A tyrosine near the C-terminus of the target, the regulatory protein ArsR from Cytophagales, marks one side of the site this nanobody is modelled on. It sits in a loop, while helices, a short acidic loop and a few strand residues supply most of the remaining surface. Every verdict on binding here comes from a prediction of the interface, so structures and outcomes alike are computed, not measured.

The target sequence is: MRLKNISLNYGMRVFKALSEEARVRILHLLMQNEELCISDLEHILEFTQTKTSRHVTYLKNAGLIGSRKKDQWTFYYVLDEAHEILNQILKFIKKDQNLLRDQEVYEILHSNRELAINKIENNPYRK

The starting nanobody is: QLQLVESGGGLVQPGGSLRLSCAASGFDVDYYRLAWVRQPHGKGLEYIATIYPYGERIWYSDSVKGRFTISRDNAKNTLYLQMNSLKPEDTAMYYCAKTTRTRRGPIEIAYKGQGTQVTVSS

Numbering runs sequentially along each chain, not by an antibody scheme. In the starting model, the binder's CDR1 lies against the target helix bearing His83, Asn87 and Lys91. CDR2 reaches target Gln32 and Tyr106, and CDR3 approaches Glu34 and Tyr77. Several binder side chains gather around that loop tyrosine, Tyr125. Each trial alters the binder and is compared with the reference, the best design up to that point.

Trial 1 swaps Asp28 to Thr and Tyr31 to Asn, both in CDR1, and the design ranks far lower. In the reference, Asp28 forms a salt bridge with target Lys91, while Tyr31 hydrogen-bonds to target His28 and rests against Met31, Gln32, Asn87 and Leu90. The variant cannot be placed reliably. Losing either the charge or the large ring could account for the drop.

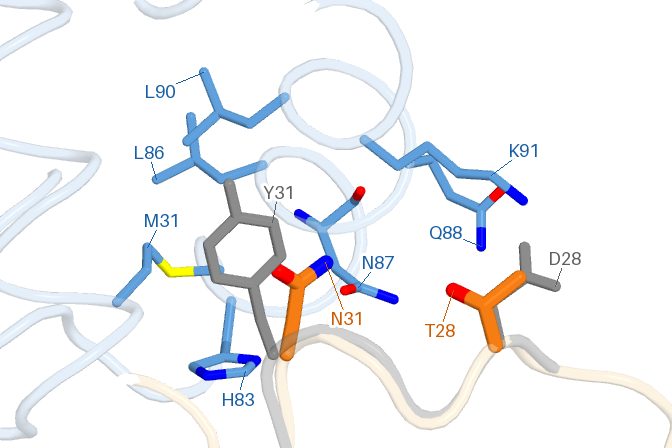
Tyr31 to Asn and Asp28 to Thr are laid onto the earlier pose, with old side chains gray, new ones orange, and target residues including Met31, Asn87 and Lys91 blue. Dashes in these pictures mark polar contacts in a single prediction; the text follows the consensus of the predictions, so the two can differ.

Trial 2, Tyr31 to Met with Tyr54 to Phe, scores below the reference. Tyr54, in CDR2, normally lies against target Gln32 and Gln103. Both replacements can still make hydrophobic contacts, but two hydroxyls and one ring are gone. With the new pose uncertain, I can only suspect that greasy bulk alone is insufficient at one or both positions.

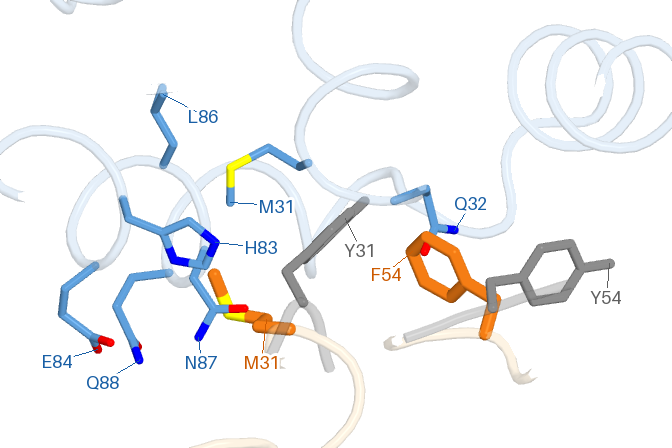
Tyr31 to Met and Tyr54 to Phe are overlaid on the earlier pose near target Met31, Gln32 and Asn87.

In trial 3, Arg33 to Lys and Pro53 to Gly make the modelled interaction much weaker. Arg33 had paired with target Glu34 and Pro53 had leaned on Gln32, and no dependable pose replaces that arrangement. Lysine keeps the charge but lacks arginine's forked hydrogen-bonding group, and glycine may loosen CDR2. Either could be responsible.

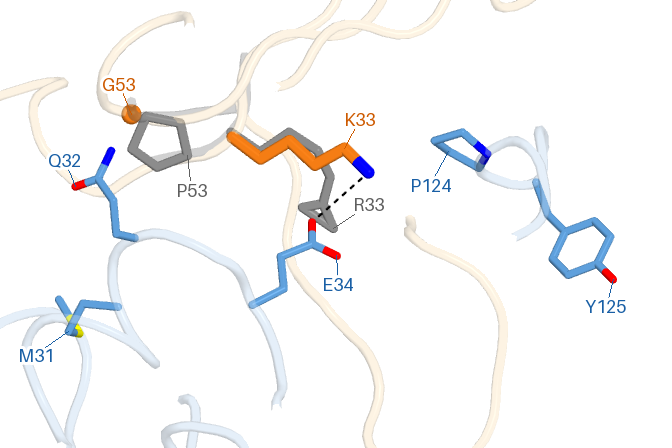
Arg33 to Lys and Pro53 to Gly appear with target Gln32, Glu34 and Tyr125.

Trial 4 combines Tyr32 to Asn with Tyr54 to Gln and ranks lower. Tyr32 had covered target His83 and hydrogen-bonded to Glu84, while Tyr54 had met Gln32 and Gln103. Where the amides settle is unclear, but they probably offer less packing surface than the rings.

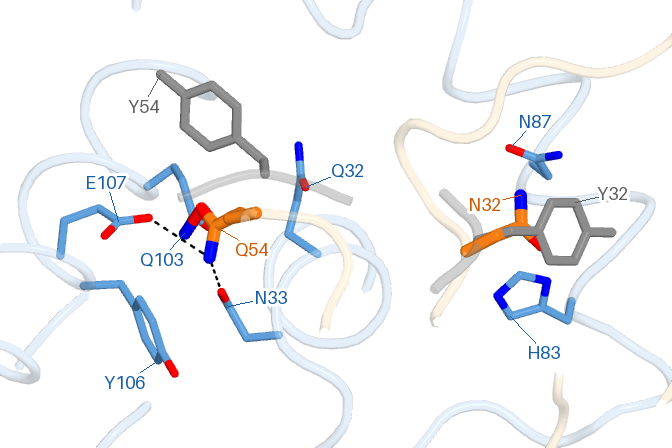
Tyr54 to Gln and Tyr32 to Asn are shown with target Gln32, His83 and Gln103.

Trial 5 changes Glu56 to Arg in CDR2, and the modelled interaction gets stronger. The glutamate only grazed target Glu107, a like charge. Arginine hydrogen-bonds to target Gln32 and lies along Gln103, so the gain plausibly reflects new contacts and relief from repulsion. It comes despite the loss of binder Asp30's salt bridge to Lys94 and Tyr54's contact with Gln103. This design becomes the reference.

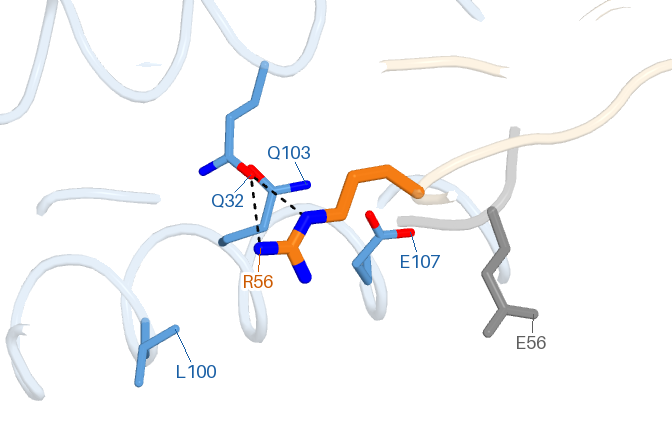
Glu56 to Arg is shown among target Gln32, Leu100, Gln103 and Glu107.

With Pro53 to Ile and Arg101 to Ile, trial 6 scores far below the new reference. Arg101, in CDR3, had bridged to target Glu34 and Glu35, and Pro53 had touched Gln32. No trustworthy pose emerges. A branched hydrocarbon seems a poor partner for an acidic loop, though replacing the proline could matter just as much.

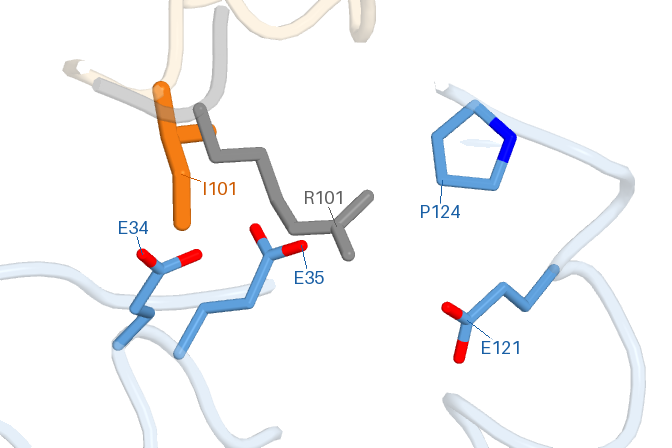
Arg101 to Ile is superimposed on the earlier pose beside target Glu34 and Glu35.

Trial 7 takes Thr50 to Leu and Arg103 to Asp, and the ranking hardly moves. Leucine gives up threonine's hydrogen bond to target Tyr125 but still sits against the ring. Arg103 only skims target Arg68, Tyr77 and Leu79 in the reference, and aspartate just brushes Arg68. Neither the hydrogen bond nor that positive charge looks essential, unless the swaps offset each other. Neither swap is kept.

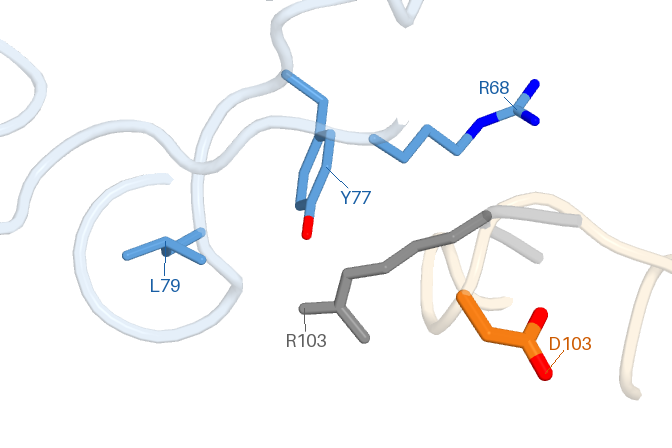
Arg103 to Asp is drawn with target Arg68, Tyr77 and Leu79.

In trial 8, Arg57 to Leu, the design ranks far lower. This CDR2 arginine hydrogen-bonds to target Tyr106 and lies against His110. The variant's placement is uncertain, but a single swap ties the loss to this position. Leucine presumably lacks the reach and polar tip that this helix surface favors.

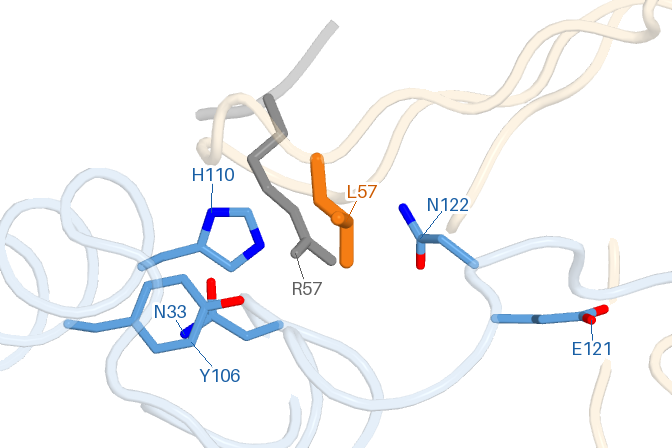
Arg57 to Leu appears near target Tyr106, His110 and Glu121.

Trial 9 pairs Tyr31 to Asp with Arg56 to Glu, and the modelled interaction weakens sharply. Tyr31 had nestled among target Met31, Gln32, Asn87, Leu90 and Lys91, where a small carboxylate would probably be costly to bury. The other swap undoes trial 5, removing the arginine that met Gln32 and Gln103. Both may contribute, and there is no reliable pose to inspect.

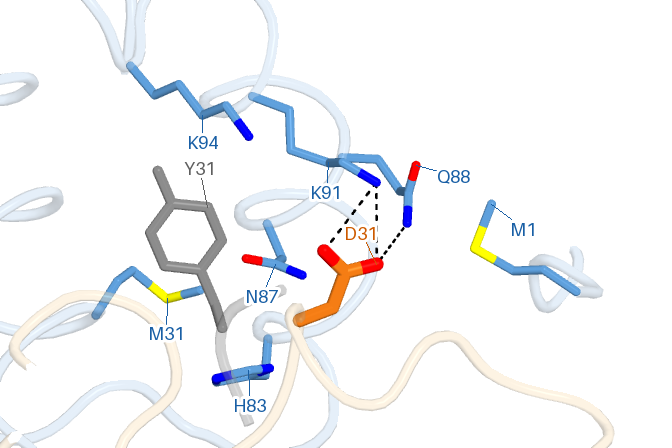
Binder Tyr31 to Asp is shown with target Met31, His83, Asn87 and Lys91.

Trial 10, Asp30 to Asn, scores below the reference. The aspartate makes only glancing contact with target Asn87, Lys91 and Lys94, and asparagine holds no lasting contact. The binder shifts: Asp28 loses its bonds to Asn87, Gln88 and Lys91, while Arg33 gains a salt bridge to target Asp80, and Tyr52 and Tyr54 pick up Pro124 and Gln32, respectively. My reading is that negative charge near the two lysines helps position CDR1.

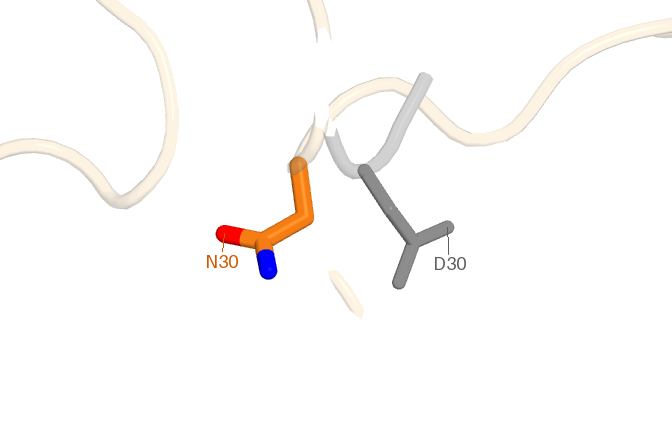
Asp30 to Asn is shown with the old binder laid onto the new pose and no target residue close enough to draw.

Trial 11 swaps Arg101 to Lys and comes out about level. Arginine's salt bridges to target Glu34 and Glu35 give way to a faint touch on Glu34. Those bridges therefore seem to add little, which makes their loss a doubtful explanation for trial 6. The reference keeps arginine.

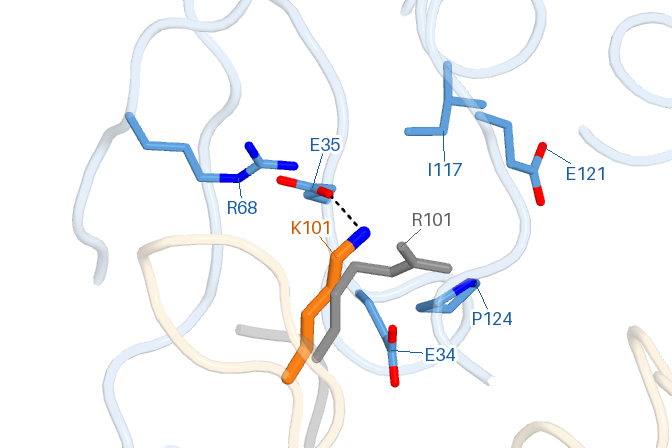
Arg101 to Lys is drawn near target Glu34, Glu35 and Arg68.

In trial 12, Asp28 to Ser and Tyr32 to Phe leave the modelled interaction weaker. Serine preserves the backbone hydrogen bond to target Asn87 but loses the Lys91 salt bridge, the Gln88 hydrogen bond and the contact with Met1. Phenylalanine covers His83 as tyrosine did. The contacts point toward position 28, although the swaps are not tested separately.

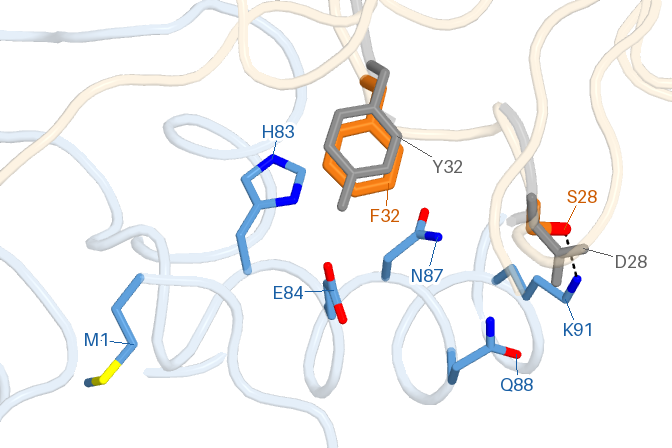
Asp28 to Ser and Tyr32 to Phe appear with target His83, Asn87, Gln88 and Lys91.

Trial 13 makes Tyr32 to Asn and Arg33 to Asn, and it falls far below the reference. The ring on target His83 and the charge paired with Glu34 are both removed, and the prediction finds no convincing placement. Both trials that replace Arg33 fare very poorly, suggesting that it matters, but each carries a second swap.

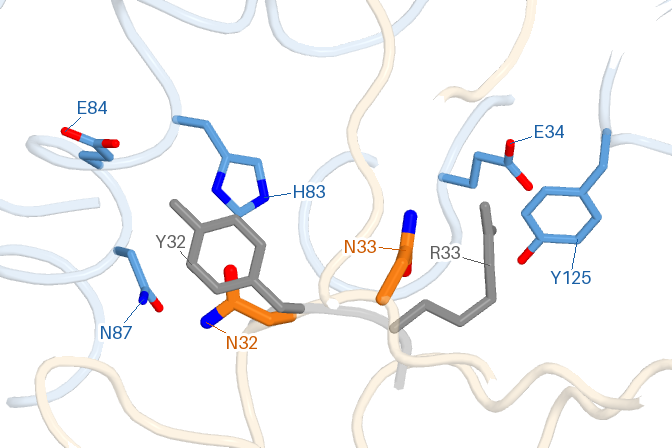
Tyr32 to Asn and Arg33 to Asn are shown with target Glu34, His83 and Glu84.

Trial 14 makes Trp59 to Met and Ile107 to Glu, and it ranks far higher. Tryptophan had contacted target Asn123 and Tyr125, and methionine retains only Tyr125. Ile107, in CDR3, had rested on Pro124 and Tyr125, whereas the glutamate has no steady partner. These local losses do not explain the gain.

Elsewhere, binder Ser61 now meets Tyr125, Arg56 trades its Gln32 hydrogen bond for a salt bridge with the target's Glu107, and Arg101 lies against Glu34 instead of pairing with its charge. Perhaps less hydrophobic bulk around Tyr125 lets the interface settle differently, but neither swap can be credited alone. Both pass into the reference.

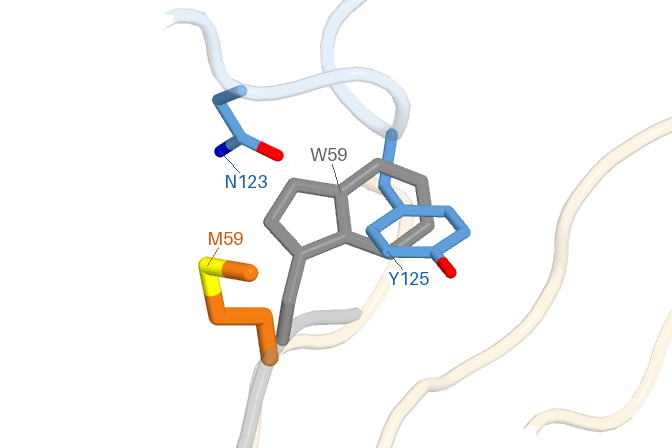
Trp59 to Met is drawn beside target Asn123 and Tyr125.

Trial 15, Arg101 to His, leaves the modelled interaction essentially unchanged. Both side chains contact target Glu34 and His83 and hydrogen-bond to the backbone of Val78. Histidine lacks the salt bridge that arginine now makes with Asp80, but adds contact with Tyr77 and a hydrogen bond from its backbone to Arg68. The exchange appears roughly even, and arginine stays.

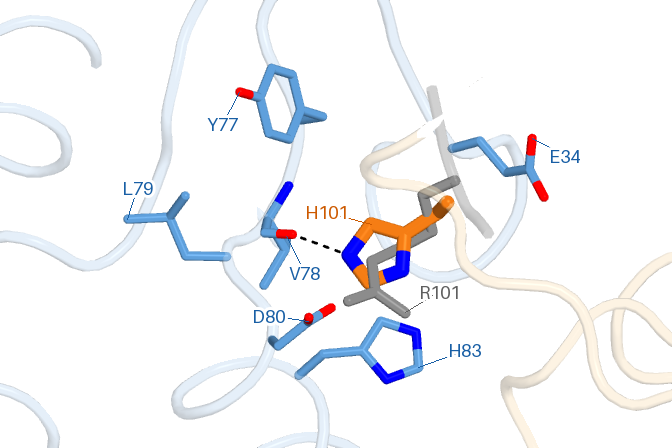
Arg101 to His is shown among target Glu34, Tyr77, Val78, Asp80 and His83.

The best design overall is that of trial 14, carrying Glu56 to Arg, Trp59 to Met and Ile107 to Glu. It ranks far above the start, and its interface is predicted with moderate confidence.

Its sequence is: QLQLVESGGGLVQPGGSLRLSCAASGFDVDYYRLAWVRQPHGKGLEYIATIYPYGRRIMYSDSVKGRFTISRDNAKNTLYLQMNSLKPEDTAMYYCAKTTRTRRGPEEIAYKGQGTQVTVSS

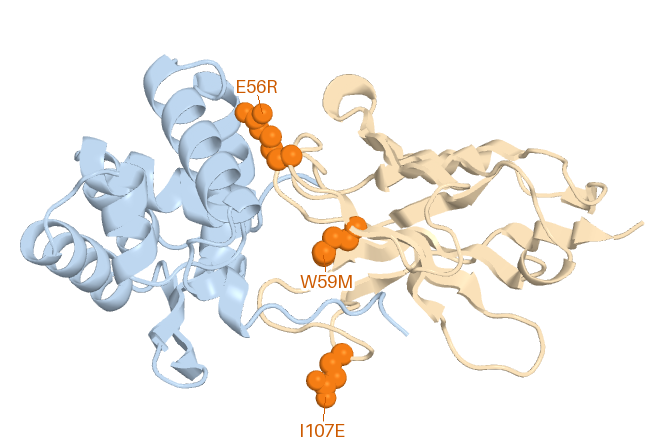
The whole final complex is shown with the target pale blue, the binder pale orange, and the changed side chains Arg56, Met59 and Glu107 as orange spheres.

Against this target, the predictions favor an aromatic, acidic CDR1. Binder Tyr31 fills the space around target Met31, Asn87 and Leu90, a ring at position 32 covers His83, and Asp28 and Asp30 pair with Lys91. Facing the target's acids, they favor arginines: Arg33 at Glu34, Arg56 at Glu107, and Arg57 at Glu121, where it also meets Tyr106 and His110. Single swaps support the choices at positions 30, 56 and 57, while the others rest on paired swaps and contacts.

Near target Tyr125, the preferred combination is a flexible methionine at binder position 59 with glutamate at 107. Position 101 accepts lysine or histidine in the backgrounds tried, and 50 and 103 tolerate a joint change. The predictions argue against shrinking the CDR1 rings, neutralizing its aspartates, putting an acid at 56 or leucine at 57, and, less certainly, replacing Pro53.